A binder for this site on acetaldehyde dehydrogenase from Pseudomonadota faces a mixed chemical problem: helices present an arginine and glutamates among nonpolar side chains, with a strand and loops alongside. All structures and outcomes described here are computational predictions, untested by experiment.

Target sequence: MPDRVVFTPSALALTRRLRETFGPLIFHLSGGCCEGSAPMCFRQSDFRVGAQDVRLGMIEGCPFYVGPAQFNYWACCQLTVDVTTDGGDSFSLEAAEGVRFIVRSRLFTDEEVAELEAAGPPPAGPIGPRPTAV

Starting nanobody (VHH) sequence: QVQLVESGGGLVQAGGSLRLSCAASGFTSSIGRIHWYRQAPGKEREWVAAITRRTGETHYADSVKGRFTISRDNAKNTVYLQMNSLKPEDTAVYYCNVWKLEDDGVLTDYWGQGTQVTVSA

Computed backbone of the complex, before any changes:
């Protein structure tokens, strides 16, 4: 089964450095999903996953989420996370290092689509079960 | 070319203080944070503290919070690590570090040569 999100070697290296400094991380792609889109990187402790957010994968033990509208639009695409230089302000953790995460996309092949359909939809919401009433 | 030179290490008794300096050259506007690491003999290199050049925002490892203070003097391109209430466990070679996204898309670490800190009981 193909991964829905993959990181380039530079994006993995940046993730490892940020995790070393800030502890467990989380990625969230909100707003425009496509070439040059910028996922946000936060400490897990500083970010609350929405109930409808879709988890595309785990990268170095860090979850990668997209909003539900973004998932519905881009479910047919593999996202590749890369790193670029950035001249703007951002609250994303990597921004103070002088860089930014970006995303590129490609369509899944017909074979990849068949594998993903057989595997079922990715999970939504925070990791962990909802407790039944007590 | 980014170059980093640490200084200010030495031998000090437990409870004492030292101030380390990291003199930097070859910085571009794209280098945002400066980090301190340390490595004790036989142990892995350990992150200690960081400061953001532009904003002065600071971050510390739990093991040094309240005892160490990172600061900067941007006019001198120098970062300082004030180490108070030193313990024998703080004995290590201290390194400053930055990293930069190179033109070929590779993230490259730049390290200084290190400065030895020895804390005697």
């Amino acid at each position: 089964m193909p991964d829905r999100v993959v990181f380039t070697p530079s994006a993995l290296a940046l993730t490892r450095r940020l995790r070393e400094t800030f502890g467990p991380l989380i990625f969230h792609l909100s707003g425009g999903c496509c070439e040059g889109s910028a996922p946000m990187c936060f400490r897990q402790s500083d970010f609350r996953v929405g109930a409808q957010d879709v988890r595309l994968g785990m990268i170095e033990g860090c979850p990668f989420y997209v909003g539900p509208a973004q998932f519905n639009y881009w479910a047919c695409c593999q996202l590749t996370v890369d790193v670029t230089t950035d001249g703007g302000d951002s609250f994303s953790l990597e921004a103070a290092e002088g860089v930014r995460f970006i995303v590129r996309s490609r369509l899944f092949t017909d074979e990849e689509v068949a594998e993903l359909e057989a595997a079922g939809p990715p999970p939504a919401g925070p990791i962990g079960p909802r407790p039944t009433a007590v | 070319q980014v170059q980093l030179v640490e200084s200010g290490g030495g031998l000090v008794q437990a409870g004492g203080s030292l101030r380390l300096s990291c003199a930097a050259s070859g910085f571009t506007s794209s280098i945002g944070r400066i980090h301190w690491y340390r490595q004790a003999p036989g142990k892995e290199r350990e992150w200690v503290a960081a400061i953001t050049r532009r904003t002065g925002e600071t971050h510390y490892a739990d093991s040094v919070k309240g005892r160490f203070t990172i600061s900067r003097d941007n006019a001198k391109n120098t970062v300082y690590l004030q180490m108070n209430s030193l313990k024998p466990e703080d004995t290590a070679v201290y390194y400053c570090n930055v990293w930069k996204l190179e033109d070929d898309g590779v993230l490259t670490d730049y390290w200084g040569q290190g400065t030895q800190v020895t804390v005697s009981a």

Numbering is sequential along each chain and follows no antibody scheme. Initially, binder Arg33 and His35 in CDR1 engage target Glu97, framework Tyr37 and Trp47 meet target Glu20, and CDR3 reaches target Ser10, Leu14, Arg17 and Val83.

Step 1 introduces p.Ile31Thr and p.His35Arg, which rank higher and give the new working design. Binder His35 donates or accepts a hydrogen bond at target Glu97; the longer, charged Arg35 forms a salt bridge there and a hydrogen bond to target Thr21, despite lying against the like-charged target Arg17. Binder Thr31 grazes Glu97, where isoleucine has no steady contact, and binder Arg33 loses target Leu93 and Ala96. Neither mutation can be credited alone.

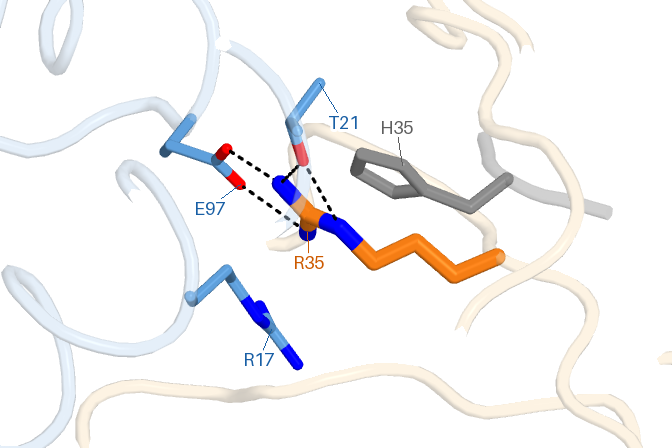
The p.His35Arg site is shown with the old side chain in gray, the new one in orange, and target Arg17, Thr21 and Glu97 in blue. Each close-up shows one of several predicted models, with close polar atoms joined by dashes; the discussion ignores those that don't recur across predictions.

Step 2, p.Trp99Leu, ranks far lower. Binder Trp99 rests against target Ala13 and Arg17, and the leucine variant cannot be placed reliably on the target. The broad indole appears to matter in this sequence background, and it is retained.

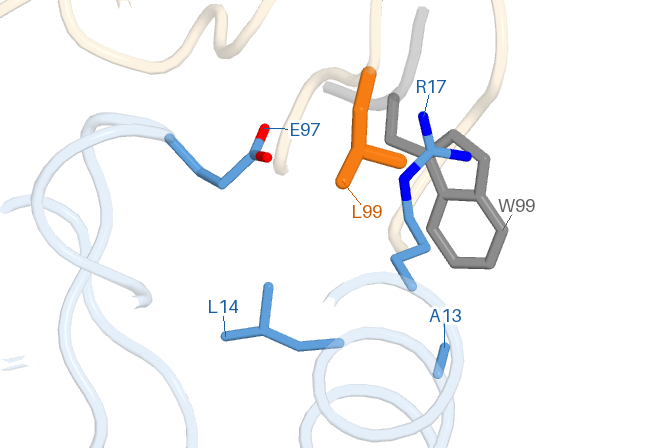
The p.Trp99Leu mutation is shown with target Ala13, Leu14, Arg17 and Glu97.

In step 3, p.Arg33Val with p.Asn97Trp is predicted to weaken binding and is dropped. Binder Val33 still touches target Glu97 but gives up the salt bridge and the contact with target Phe22. Binder Trp97 replaces a hydrogen bond to target Arg17 with packing. Binder Trp99 meanwhile leaves Arg17 and hydrogen-bonds to Glu97, so the cost may include disturbed neighbors.

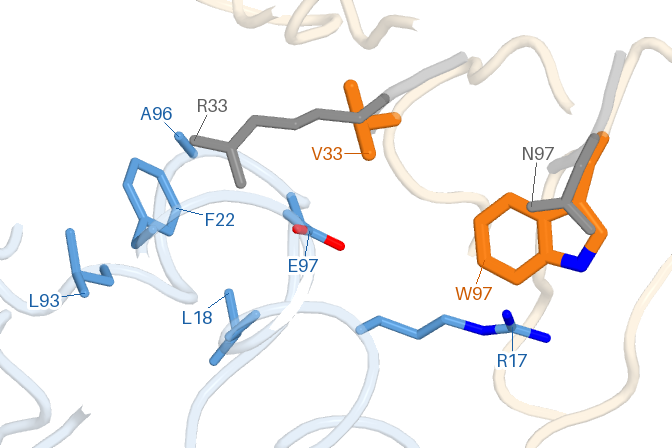
The p.Arg33Val and p.Asn97Trp mutations appear with target Arg17, Phe22, Ala96 and Glu97.

Step 4 pairs p.Arg35Ile with p.Thr52Arg and comes out far behind in the prediction. No dependable binding geometry emerges. Isoleucine cannot reproduce the polar bonds of binder Arg35, and a long cation may fit poorly where binder Thr52 skims target Ala96, but both explanations are conjecture. Neither mutation is kept.

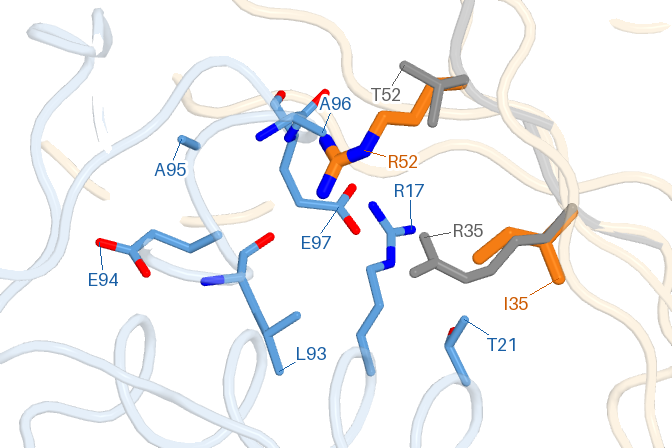
The p.Arg35Ile and p.Thr52Arg variant is laid onto the earlier design's pose, near target Arg17, Thr21, Ala96 and Glu97.

Step 5, combining p.Arg35Ser and p.Leu107Phe, ranks lower and is set aside. Binder Ser35 loses the bonds to target Thr21 and Glu97, while binder Arg33 shifts from target Phe22 toward Arg17 and Thr21. Binder Phe107 adds packing against target Ala13 and Val83 but lacks the leucine's backbone hydrogen bond to target Ser10.

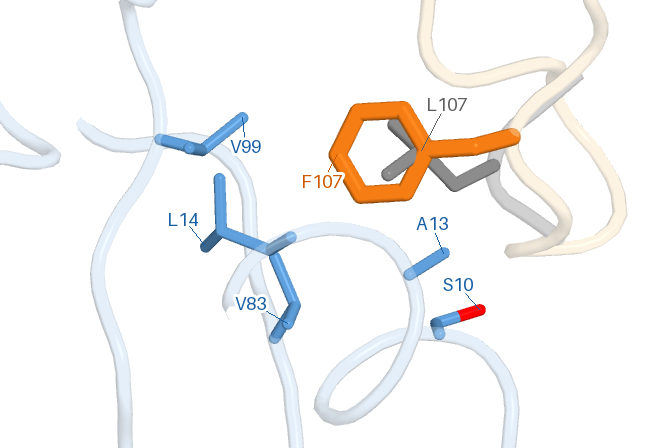
The p.Leu107Phe mutation is shown among target Ser10, Ala13, Leu14, Val83 and Val99.

Step 6 makes p.Arg35Ser alone and ranks about level, leaving the working design unchanged. Serine again has no lasting contact, but binder Arg33 picks up the hydrogen bond to target Thr21 and binder Thr52 settles against target Ala96, which may compensate. Arg35 is therefore replaceable here, pointing to Phe107 as the liability in step 5.

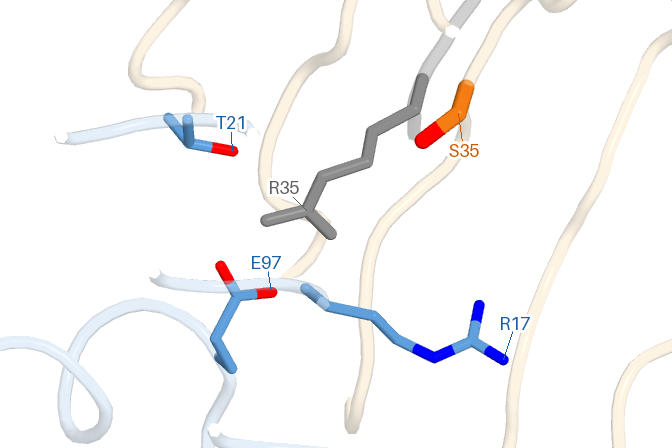
The p.Arg35Ser mutation appears beside target Arg17, Thr21 and Glu97.

In step 7, p.Ser30Asn and p.Leu107Trp are predicted to strengthen binding, and both are carried forward. Binder Trp107 keeps the packing against target Ser10 and Leu14, extends it to target Ala13 and Val99, and hydrogen-bonds to the Ser10 backbone. Unlike phenylalanine, tryptophan offers a donor as well as an aromatic face, which plausibly suits this patch. Binder Asn30 loses the faint contacts of serine, yet a contribution from it cannot be excluded: nearby Thr31 now meets target Gly98, and the backbone hydrogen bond of binder Gly32 moves from target Glu97 to Ala96.

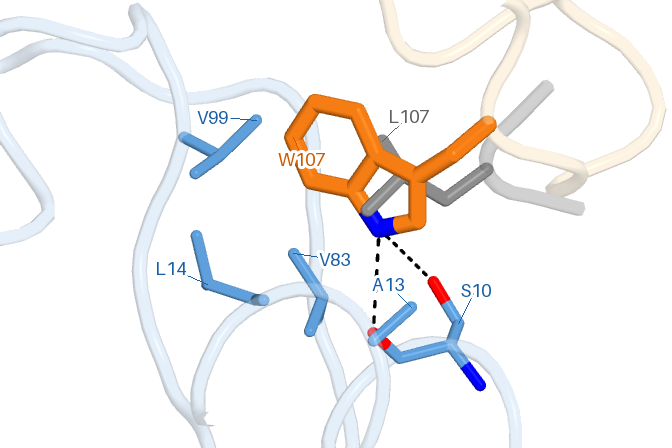
The p.Leu107Trp mutation is shown among target Ser10, Ala13, Leu14, Val83 and Val99.

Step 8, p.Gly32His with p.Arg33Asn, ranks far lower and is discarded. Binder His32 loses the glycine's backbone bond to target Ala96 and finds no stable partner. Binder Asn33 hydrogen-bonds to target Ala96 and Glu97 in place of the salt bridge and Phe22 packing. Glycine permits close backbone approaches and unusual conformations, which this loop may need.

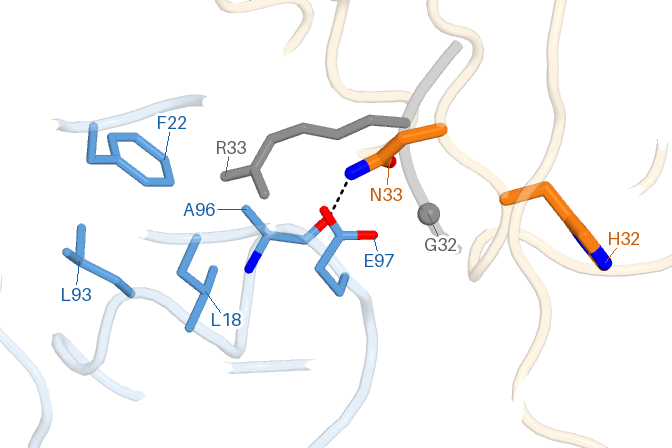
The p.Gly32His and p.Arg33Asn mutations appear with target Phe22, Leu93, Ala96 and Glu97.

With p.Gly32Trp and p.Asn97Asp, step 9 falls far behind in the prediction and is not adopted. The original binder residues hydrogen-bond to target Ala96 and Arg17, respectively, but the variant's placement is too uncertain for contacts to be read. A bulky ring may obstruct the approach of CDR1.

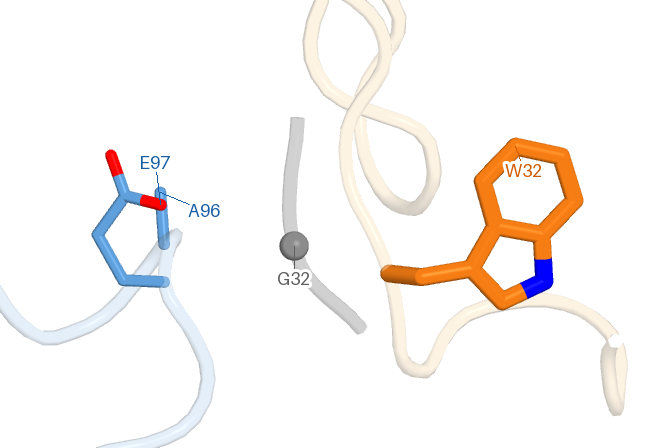
The variant carrying p.Gly32Trp is laid onto the earlier design's pose, beside target Ala96 and Glu97.

Step 10 combines p.Gly32Arg with p.Asn97Asp and ranks lower, so the working design stands. Binder Asp97 turns the hydrogen bond with target Arg17 into a salt bridge. Binder Arg32 lies against target Glu97 and Gly98, but the backbone bond to Ala96 disappears, as does the contact of binder Thr31 with Gly98. The milder loss than in step 9 suggests that flexible arginine is easier to accommodate than tryptophan.

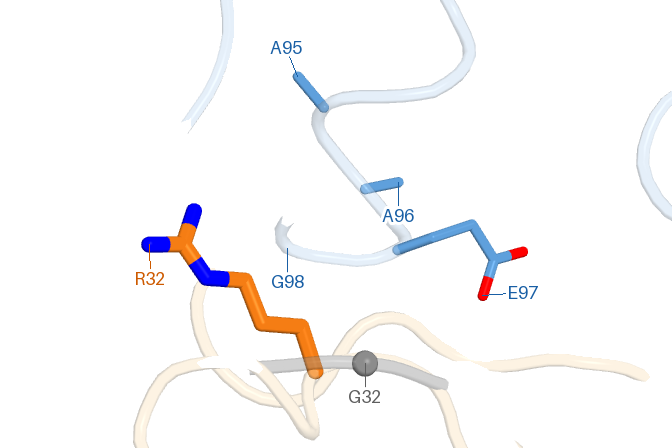
The p.Gly32Arg mutation is shown with target Ala95, Ala96, Glu97 and Gly98.

In step 11, p.Arg33Trp and p.His59Trp are predicted to weaken binding, and neither is retained. Binder Trp33 trades the salt bridge with target Glu97 for a hydrogen bond and adds contact with target Ala96. Binder Trp59 covers target Thr21 and Phe22, as histidine does. These contacts do not clearly explain the decline.

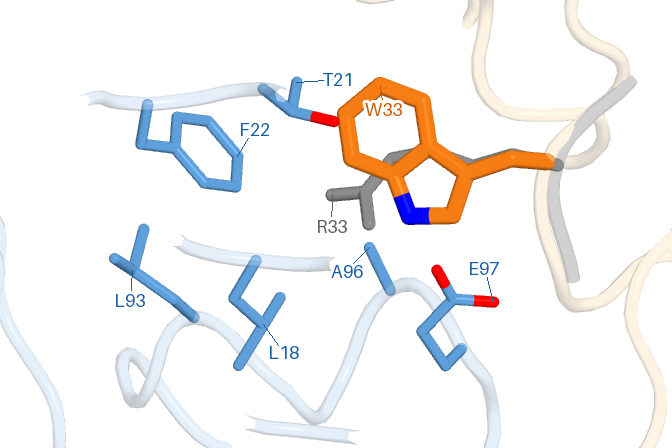
The p.Arg33Trp mutation appears with target Thr21, Phe22, Ala96 and Glu97.

Step 12, p.Gly32Tyr plus p.His59Tyr, ranks far lower and is dropped. Binder Tyr59 preserves the contacts with target Thr21 and Phe22. Binder Tyr32, however, only brushes target Ala96 without the backbone bond, and binder Thr31 parts from target Gly98, making the loss of glycine the likelier cause.

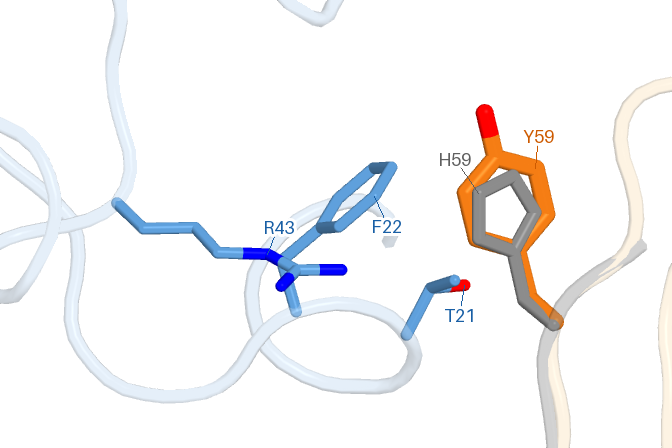
The p.His59Tyr mutation is shown beside target Thr21, Phe22 and Arg43.

Step 13 introduces p.Arg33Met, which comes out ahead in the prediction and joins the working design. Binder Met33 rests against target Ala96 and Glu97, giving up the salt bridge and Phe22 contact. Binder Thr52 gains packing with Ala96, and binder Trp99 with Glu97. Because binder Arg35 already pairs with that glutamate, a flexible neutral chain may serve better than another cation. Valine, asparagine and tryptophan bring no such gain, although each is tested only alongside another mutation.

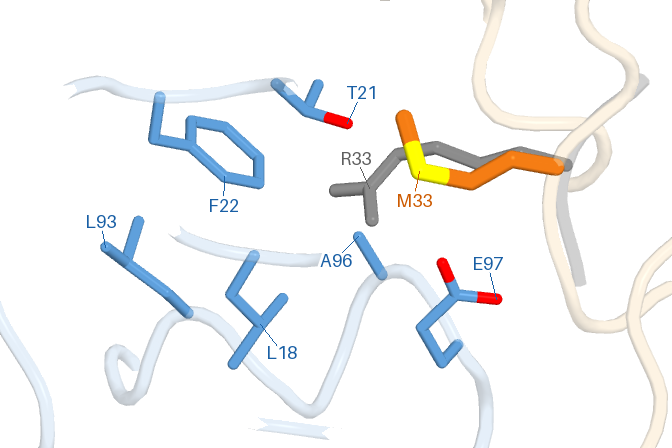
The p.Arg33Met mutation appears with target Leu18, Phe22, Leu93, Ala96 and Glu97.

In step 14, p.Gly32Val with p.Asp109Asn is predicted to weaken binding greatly and is rejected. Binder Asn109 reduces the salt bridge with target Arg17 to a hydrogen bond. Binder Gly32 by now touches the target only lightly, as does Val32, but binder Thr52 and Trp107 lose target Ala96 and Ala13, respectively. Lost charge pairing and altered loop shape could both contribute.

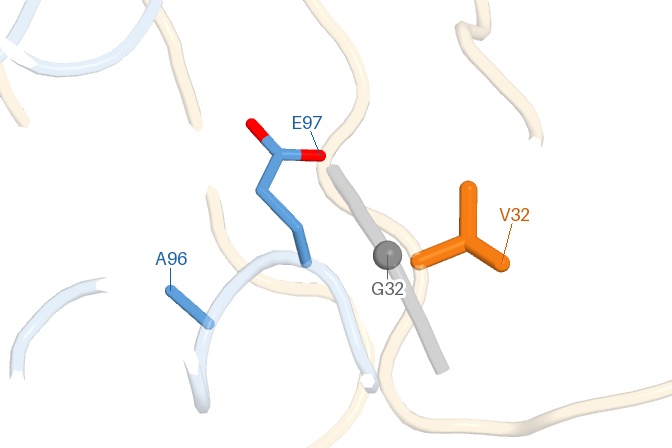
The p.Gly32Val mutation is shown beside target Ala96 and Glu97.

Step 15 restores starting residues through p.Arg35His and p.Trp107Leu and ranks far lower. Binder His35 hydrogen-bonds to target Arg17 and Glu97 but lacks the salt bridge and the bond to Thr21, while binder Leu107 no longer reaches target Ala13 or Val99. Given the earlier tolerance of Ser35, losing the indole may be the larger cost. Arg35 and Trp107 both stay.

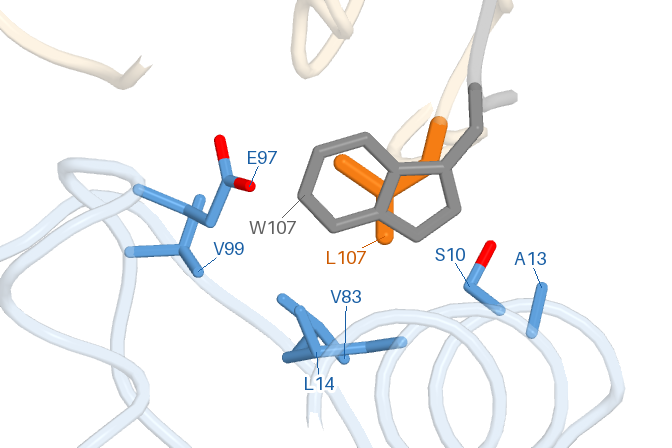
The p.Trp107Leu mutation appears among target Ser10, Ala13, Leu14, Val83 and Val99.

Step 16, p.Trp99Tyr with p.Asp109Gln, comes out far behind in the prediction and is discarded. Binder Trp99 spans target Ala13, Leu14, Arg17 and Glu97, whereas tyrosine retains only Arg17. Binder Gln109 loses the salt bridge to Arg17 and makes no persistent contact. As in step 14, a large decline accompanies removal of this negative charge.

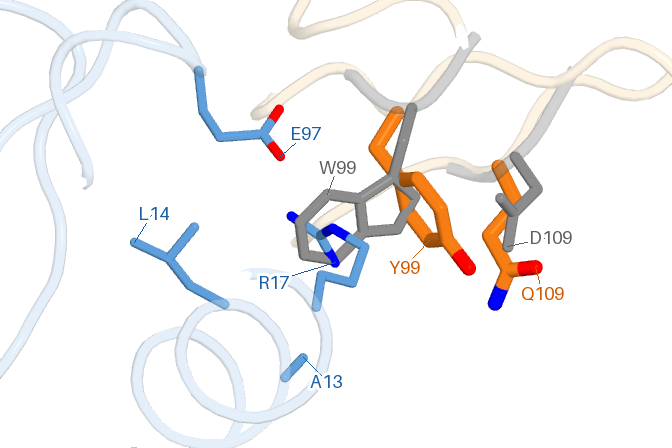
The p.Trp99Tyr and p.Asp109Gln mutations are shown with target Ala13, Leu14, Arg17 and Glu97.

Step 17 pairs p.His59Trp with p.Trp99Leu and ranks about the same, so neither is adopted. Binder Leu99 keeps only target Arg17, but binder Trp59 extends to target Arg43, Met33 gains target Phe22, and Trp107 gains a hydrogen bond to target Ser10. These additions may offset the smaller side chain. The contrast with step 2 suggests that the need for binder Trp99 depends on the surrounding interface.

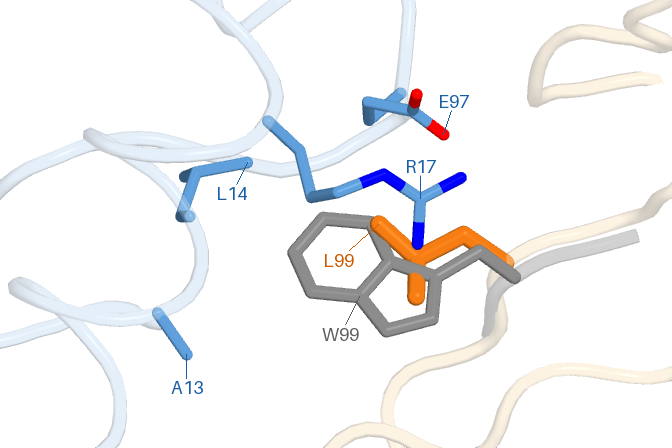
The p.Trp99Leu mutation appears beside target Ala13, Leu14, Arg17 and Glu97.

The best design overall is that of step 13, carrying p.Ser30Asn, p.Ile31Thr, p.Arg33Met, p.His35Arg and p.Leu107Trp. It ranks far higher than the starting nanobody, and its interface is predicted with confidence.

Final sequence: QVQLVESGGGLVQAGGSLRLSCAASGFTSNTGMIRWYRQAPGKEREWVAAITRRTGETHYADSVKGRFTISRDNAKNTVYLQMNSLKPEDTAVYYCNVWKLEDDGVWTDYWGQGTQVTVSA

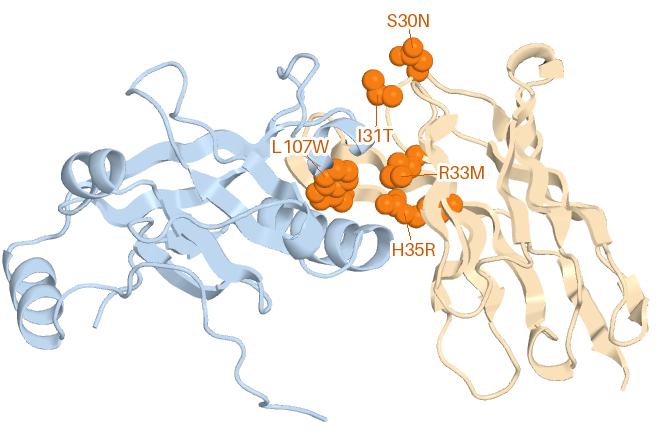
The whole final complex is shown with the target in pale blue, the binder in pale orange, and side chains that differ from the start as orange spheres.

The predictions favor a binder that gives target Arg17 and Glu97 each an oppositely charged partner, here Asp109 and Arg35, and surrounds those pairs with packing. Binder position 107 appears best served by tryptophan, which covers target Ala13, Leu14 and Val99 while bonding to Ser10. At binder position 33, flexible, nonpolar methionine is preferred to arginine, the only gain traced to a single mutation. Binder Trp99 lies across target Arg17 and its neighbors, and Leu101 supplies nonpolar contact with target Val83, Thr85 and Val99. The aromatic binder residues Tyr37, Trp47 and His59 cover target Glu20 through Phe22.

The predictions disfavor phenylalanine at binder position 107, any side chain at position 32 and neutral amides at position 109, although the evidence at 32 and 109 comes entirely from paired mutations. Binder positions 35 and 99 can accept smaller residues in some backgrounds, apparently when other contacts compensate, but show no predicted benefit from them.